Engineer: The target is an ELMO domain-containing protein from flowering plants, possibly a single domain of it: MFLCIITESFQRLLNKQDGHRAEWEYPFAVAGINISFMLTQMLDLKAGYPSSLSGICFLQLLEDDEMAFDNLFCVAFQMMDAQWLAKRATYMEFNDVLKSTRMELELELALEGISSVKDLPAYNLLR

The starting design is a 90-residue minibinder: MKEEIKQLRELIKQLKQQADDLERLVGPGDKIGKVSTRAARYAPFFLKAFLAIVVRKYNNGDFSNIKELMRAIGLAKNGARNLIELIANS

The two are predicted to dock like this:
């Protein structure tokens, strides 16, 4: 089950709390739902074969790592959290932050030399 | 305030139904491939976690940020609906 990986990322996110984090309790759960949709669509996961550059890259990552999706989900989640905090976003800006996260993730997947999820610059957010 | 609380009660019902619907689509039936099954299973987890937060606030009468809570519910509903439609329409 993927819950163990999510739990570690979740615990790390909670441990970054500094008084402002209590005001973010809704974005965490709402972001997870929408990132699941975003990745399913962006990577063509329902069809099972890619029609986008991101989907092609993801299949290559998956060949070498059966946990590639779970790691990518955690990366996307942390990217969105970082952008949310940096922009001091409100719920009025939720969709803007989600779109920005998608665009940044697509750009990272298109970088040369990406052969593992660990090669993504944003992977450093998981540590 | 009374109108907003009434709307919140209805939204909670809708969230419960969406959580059940989404879990059925991605649950034991496993109607999609292995990778897409993992992708879809994250959404029910987060939707249930969010629902627990909303129900707790409702039961405790915690309505101090009710408009922002309703906005958050709308975003959760939209995400769940989009995923359900994506899965159902392939």
């Amino acid at each position: 089950m993927f819950l163990c990986i999510i739990t570690e990322s979740f615990q790390r996110l909670l441990n970054k709390q500094d008084g402002h984090r209590a005001e973010w309790e809704y974005p965490f759960a709402v972001a997870g739902i929408n990132i699941s949709f975003m990745l399913t669509q962006m990577l063509d996961l329902k069809a099972g074969y890619p029609s986008s550059l991101s989907g092609i890259c993801f299949l290559q990552l998956l060949e070498d790592d059966e946990m590639a999706f779970d790691n990518l989900f955690c990366v996307a989640f942390q990217m969105m959290d970082a952008q949310w905090l940096a922009k001091r976003a409100t719920y009025m800006e939720f969709n803007d932050v989600l779109k920005s996260t998608r665009m940044e993730l697509e750009l990272e997947l298109a970088l040369e030399g990406i052969s593992s999820v660990k090669d993504l610059p944003a992977y450093n957010l998981l540590r | 305030m009374k109108e907003e609380i009434k709307q919140l009660r209805e939204l909670i019902k809708q969230l419960k139904q969406q959580a059940d619907d989404l879990e059925r689509l991605v649950g034991p039936g496993d109607k999609i491939g292995k990778v897409s099954t993992r992708a879809a299973r994250y959404a029910p987890f987060f939707l249930k976690a969010f629902l627990a937060i909303v129900v707790r606030k409702y039961n405790n009468g915690d309505f101090s940020n009710i408009k922002e809570l309703m906005r958050a519910i709308g975003l959760a509903k939209n995400g769940a609906r989009n995923l359900i439609e994506l899965i159902a329409n392939s």

Where do they meet?

Analyst: Binder helix 2 lies along a largely hydrophobic surface running from target F69 and F73 past I33 to Y26. Helix 3 covers target Y91, F37 and T40. These structures are modelled, and every binding outcome is computed from them rather than measured.

Engineer: Is the first step, A49E/R71I, bad news for binding?

Analyst: No, predicted binding rises, and it becomes the current lead. R71 gives up packing and a backbone hydrogen bond with target Y91, while I71 only grazes Y91 and M92. Position 49 has no stable contact either way, so these contacts don't explain the gain.

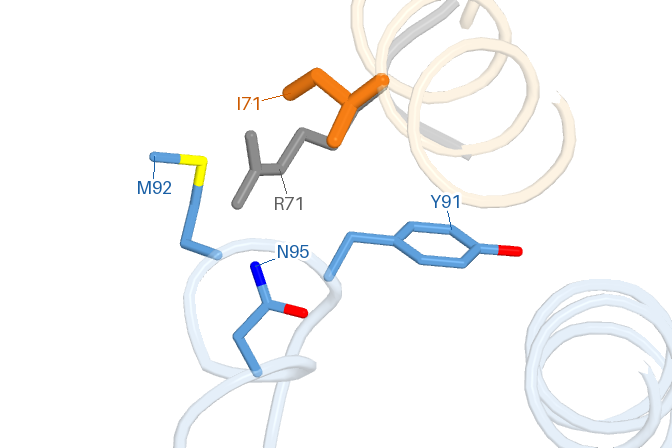
R71I near target Y91, M92 and N95, with the old side chain gray, the new one orange and target residues blue. Here and below, any dashes link polar atoms that lie close in one sampled model; some don't hold up in repeat predictions, and the text doesn't count them.

Engineer: Rank K31L/K48E/A52S against the current lead.

Analyst: The variant is predicted to be stronger and takes over as lead. In helix 2, L31 meets target L62, where lysine had no stable contact, plausibly extending the hydrophobic interface. Binder S36 also gains a hydrogen bond to the target's K46 backbone. Positions 48 and 52 stay out of contact, though no mutation is tested alone.

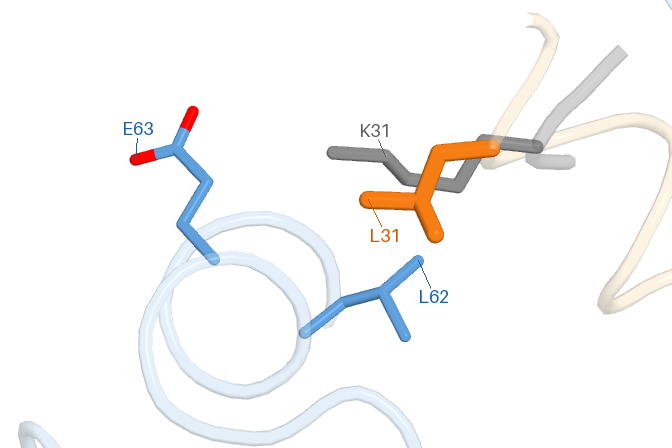
K31L beside target L62 and E63.

Engineer: Would F45Y/F46V/L75D strengthen the grip?

Analyst: No, the predicted grip weakens sharply. Binder Y45 adds hydrogen bonds to target L3 and T7, but V46 loses the ring's contacts with target I6, F73 and F77. D75 loses target F94 and brings charge to a greasy patch, probably another cost.

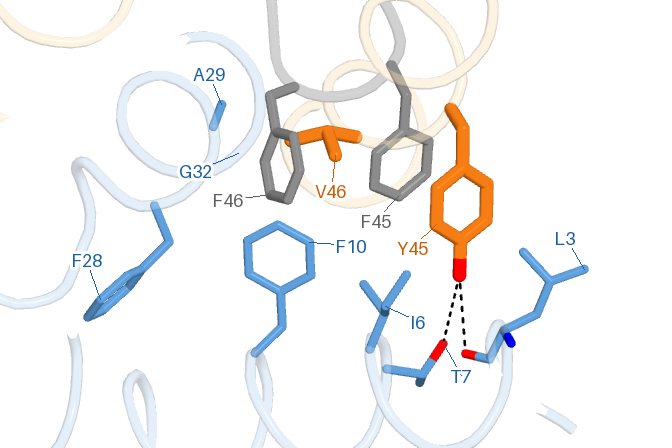
F46V and F45Y near target L3, I6, T7 and G32.

Engineer: Is binding better or worse after Y42W/F46V?

Analyst: Worse, in the model. W42 keeps tyrosine's hydrogen bond to target D70 and trades F2 for C74. V46 again falls short of target F73 and F77, suggesting an underfilled pocket.

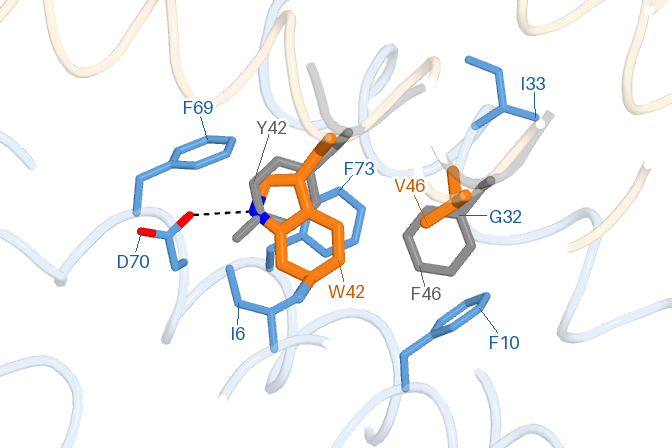
Y42W and F46V among target I6, G32, D70 and F73.

Engineer: Does E68W/G79W gain or lose affinity?

Analyst: It loses a great deal of predicted affinity. In helix 3, W68 adds target Y26 and P27, and W79 presses on target N34, F37 and L98 where glycine made only glancing contact. The bulk may disturb the fit, since binder F46 loses target I6.

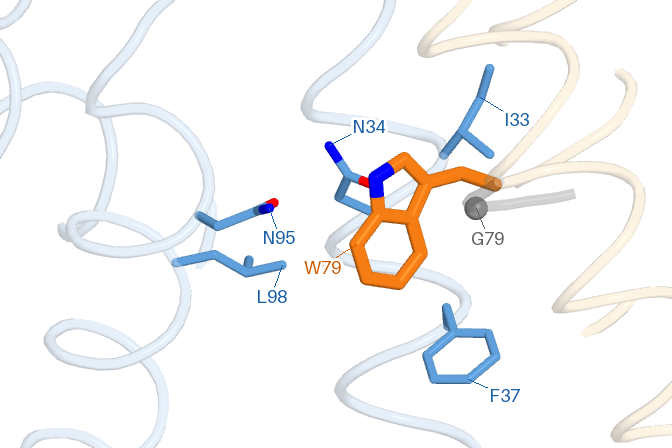
G79W near target N34, F37 and L98.

Engineer: Does S36E/A43Q spell trouble?

Analyst: Yes, predicted binding suffers badly, and no reliable bound arrangement emerges. In the lead, binder S36 hydrogen-bonds to the target's K46 backbone, and binder A43's backbone to the target's own S36. Longer side chains may not fit so close in.

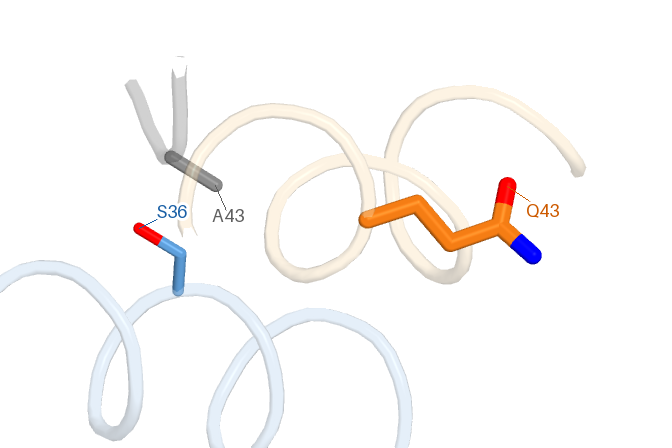
A43Q near target S36, with the variant overlaid on the earlier pose.

Engineer: Which binds more strongly, R38K/F50L/A76N or the current lead?

Analyst: The lead, by a wide predicted margin. K38 preserves the salt bridge to target D70 and the bond to E66's backbone. But F50 covered target Y26, A29 and V30, whereas L50 just brushes A29, and N76 loses alanine's light touch on V30 and I33. Those hydrophobic losses seem the likelier cause.

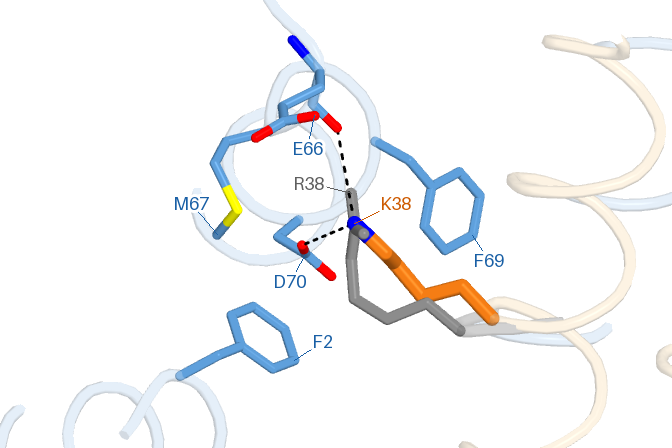
R38K near target E66, F69 and D70.

Engineer: Would V35L/R41I/F46I tighten the hold?

Analyst: No, the modelled hold is far weaker. L35 keeps valine's partners and adds target L45, while position 41 remains out of contact. I46 loses target I6 and F77, so a branched side chain may be a poor substitute for the ring.

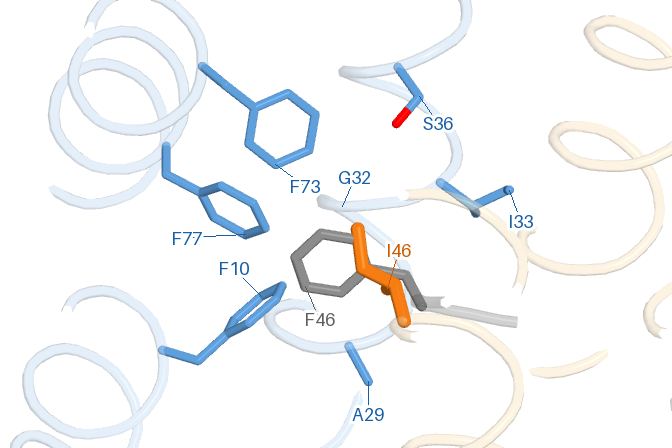
F46I among target A29, G32, F73 and F77.

Engineer: Better or worse with R41A/Y42F?

Analyst: Worse, by prediction. Position 41 has no stable contact to lose. F42 stays against target F2, F69 and F73 but lacks the hydroxyl that bonded to D70, a plausible reason for the drop.

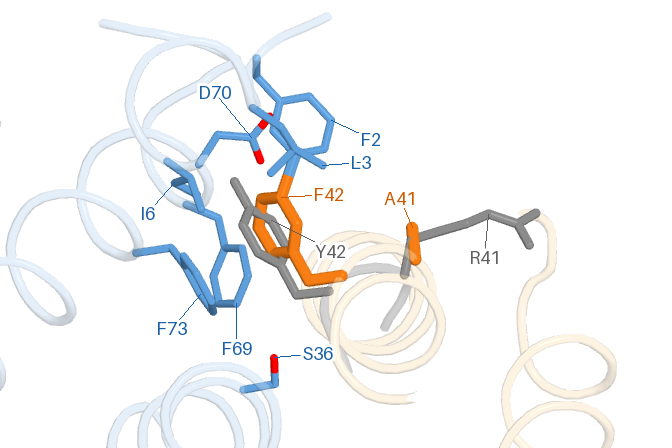
Y42F and R41A near target F2, F69, D70 and F73.

Engineer: What happens to affinity with F46Y/E68S?

Analyst: Predicted affinity is roughly conserved, so the lead stays. Y46 retains phenylalanine's partners and adds target F10, consistent with a pocket that suits an aromatic ring. S68 still touches target Y91. Binder S36's bond to target K46 disappears, so it seems dispensable.

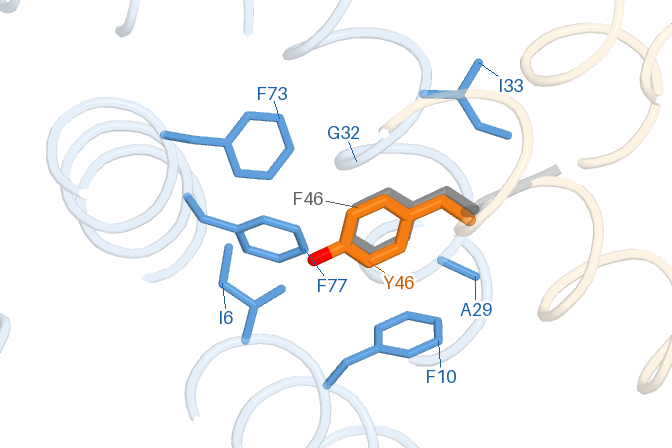
F46Y among target I6, F10, F73 and F77.

Engineer: Is L47A/F50W/L83F bad news?

Analyst: No, the prediction is neutral, and the lead is unchanged. A47 still touches target I33, W50 keeps A29 and V30 while losing Y26, and F83 adds target S36 to F37 and T40. All remain hydrophobic, which may explain the tolerance.

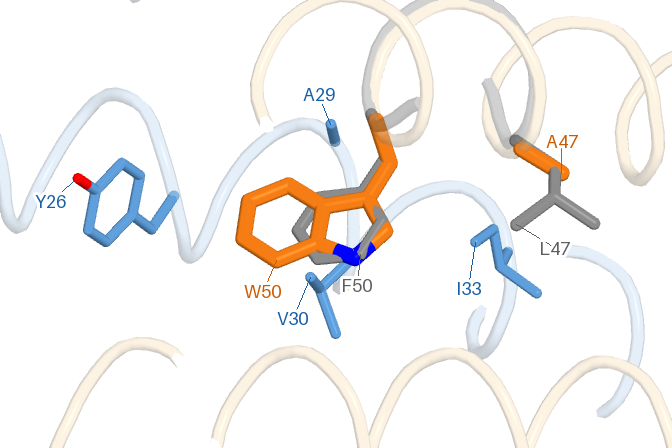
F50W and L47A near target Y26, A29, V30 and I33.

Engineer: How does N82A/L86A rank against the current lead?

Analyst: The lead is predicted to bind more strongly. Both alanines still touch target F37, but A86 cannot reach T40 and Q41 as leucine did. The end of helix 3 probably contributes useful packing.

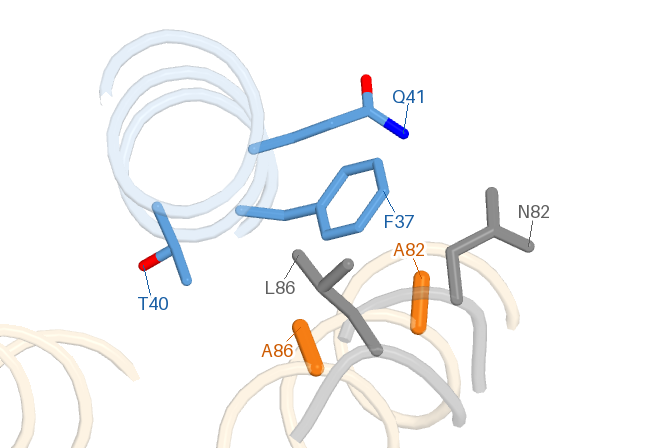
L86A and N82A near target F37, T40 and Q41.

Engineer: Would F45T/L47D/L83E strengthen binding?

Analyst: No, predicted binding falls steeply, with no trustworthy docking. The original residues covered target L3, I33, F37 and T40. Burying polar or charged replacements there would likely cost them their water with little in return.

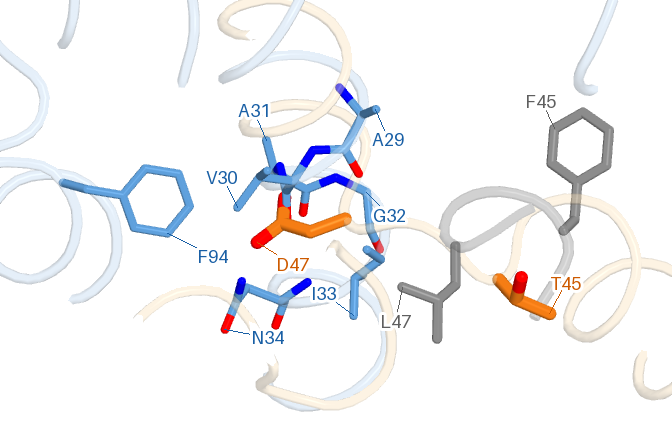
F45T and L47D near target V30, I33 and N34, with the variant overlaid on the earlier pose.

Engineer: Would V35T/I53M bind better or worse?

Analyst: Worse, the model suggests. V35 nestled among target F58, L62 and F69, but the more polar T35 touches only L45. M53 loses isoleucine's contacts with target E25 and Y26. Either end of helix 2 could be responsible.

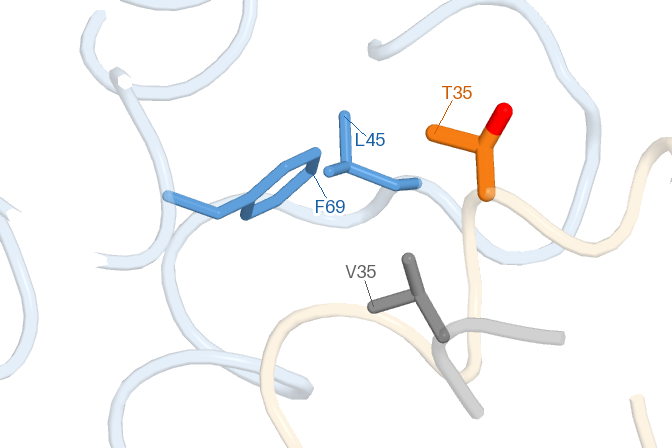
V35T near target L45 and F69, with the old binder overlaid on the new pose.

Engineer: Does R38L/L47D/E68K gain or lose affinity?

Analyst: It loses heavily in the prediction, and its placement is uncertain. Leucine cannot form R38's salt bridge to target D70, and D47 again puts charge where leucine met target I33. K68 reverses the charge beside target Y91. Their effects can't be separated.

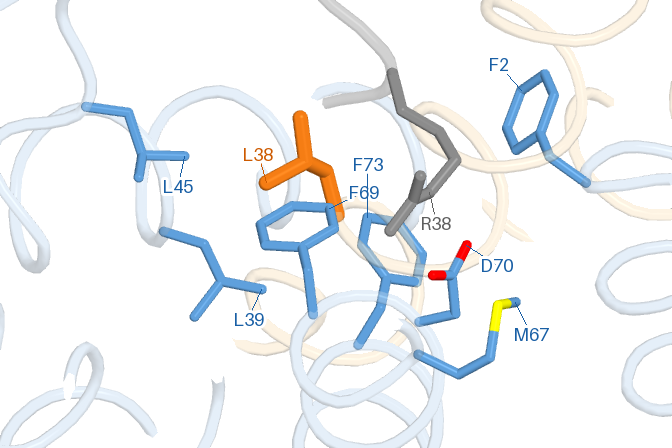
R38L near target M67, F69 and D70, with the variant overlaid on the earlier pose.

Engineer: Does A72P/A80L/L83I hurt binding?

Analyst: Yes, predicted binding suffers greatly. P72 keeps target Y91 and adds Y26, L80 presses more firmly on I33, and I83 trades T40 for I33. These contacts don't account for the loss, though proline may distort helix 3.

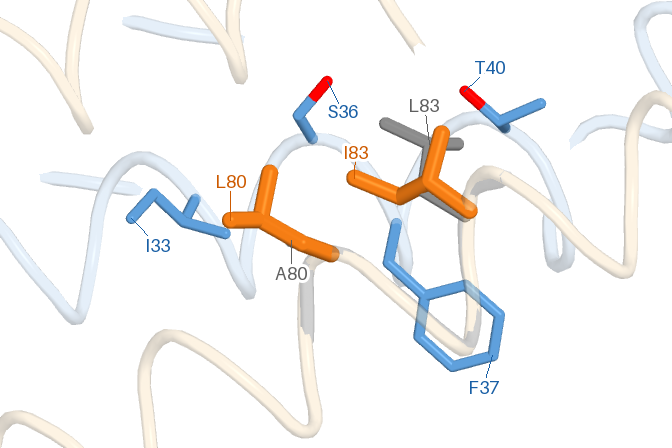
L83I and A80L near target I33, F37 and T40.

Engineer: Which is stronger, R41F/F46I or the current lead?

Analyst: The lead has the stronger predicted binding. F41, like arginine, finds no stable partner. I46 picks up target F28, A29 and I33 but again loses I6 and F77, which points to the missing ring.

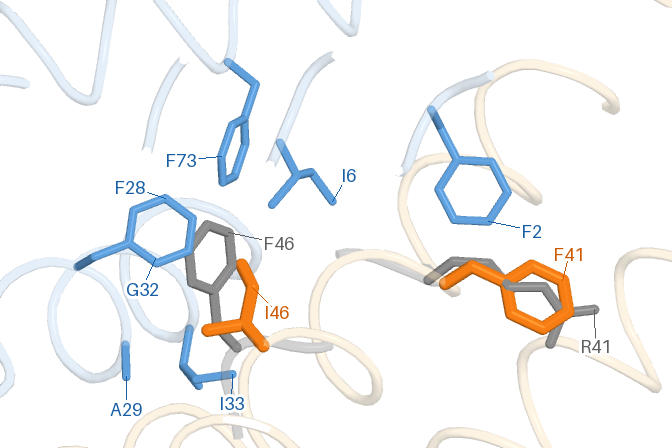
F46I and R41F near target I6, F28, I33 and F73.

Engineer: Would V35L/F46L improve the grip?

Analyst: No, it is predicted to weaken. L35 again adds target L45, while L46 keeps only target G32 and F73. Every aliphatic replacement at 46 accompanies a loss, although always alongside other mutations.

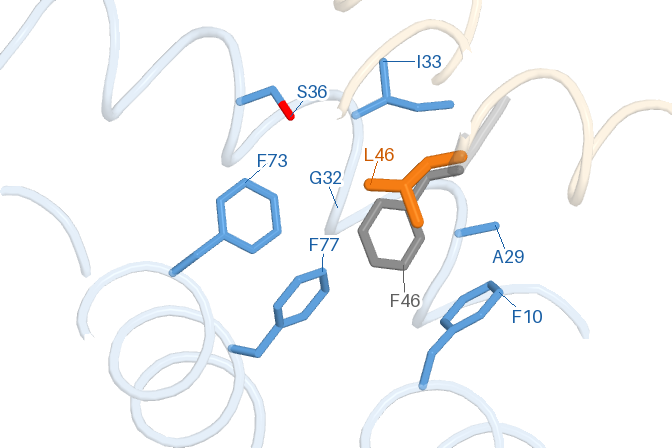
F46L among target G32, F73 and F77.

Engineer: And is L47N/A76N better or worse?

Analyst: Much worse in the prediction, with no dependable binding geometry. L47 rested on target I33, and A76 skimmed V30 and I33. Even uncharged polar groups seem unwelcome against this patch.

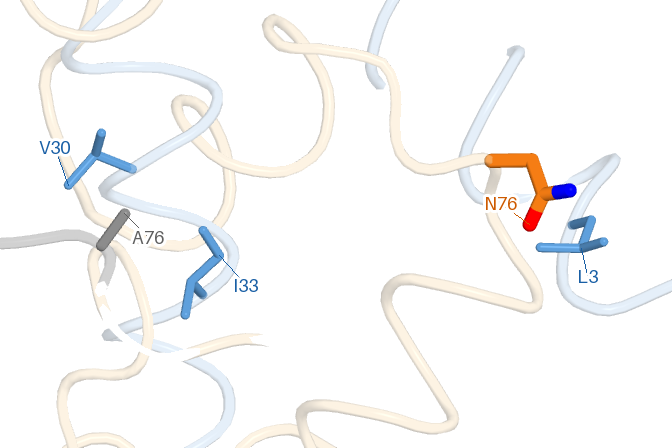
A76N near target V30 and I33, with the variant overlaid on the earlier pose.

Engineer: Which design comes out best?

Analyst: The lead from the second step, carrying K31L/K48E/A49E/A52S/R71I. It has a confidently modelled interface and is predicted to bind far better than the start: MKEEIKQLRELIKQLKQQADDLERLVGPGDLIGKVSTRAARYAPFFLEEFLSIVVRKYNNGDFSNIKELMIAIGLAKNGARNLIELIANS

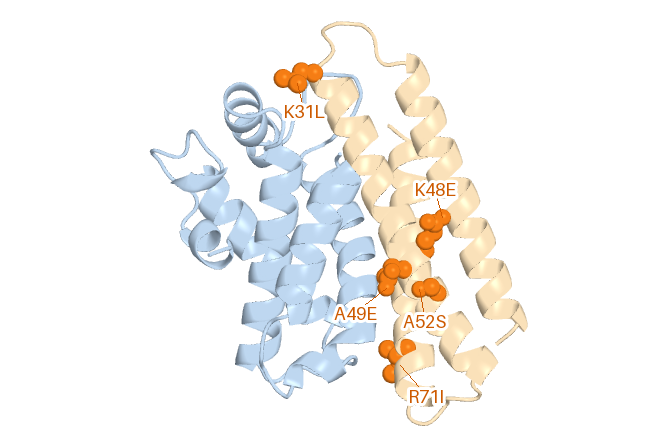
The final complex, with the target pale blue, the binder pale orange and side chains that differ from the start as orange spheres.

Engineer: So what does this target want from a binder?

Analyst: The predictions favor a hydrophobic helix 2 face, with leucine at 31 and valine at 35 by target L62, and aromatic rings at 46, by target F73 and F77, and at 50, over A29 and V30. They favor Y42 and a positive residue at 38 to engage target D70. Binder 47, 75 and 83 appear to need nonpolar side chains, with leucine at 86 reaching target T40 and Q41.

They disfavor polar groups at 47 or 76, aliphatic residues at 46, added bulk at the close-fitting positions 36, 43 and 79, and proline in helix 3. Because the mutations come in groups, each of these preferences is an inference.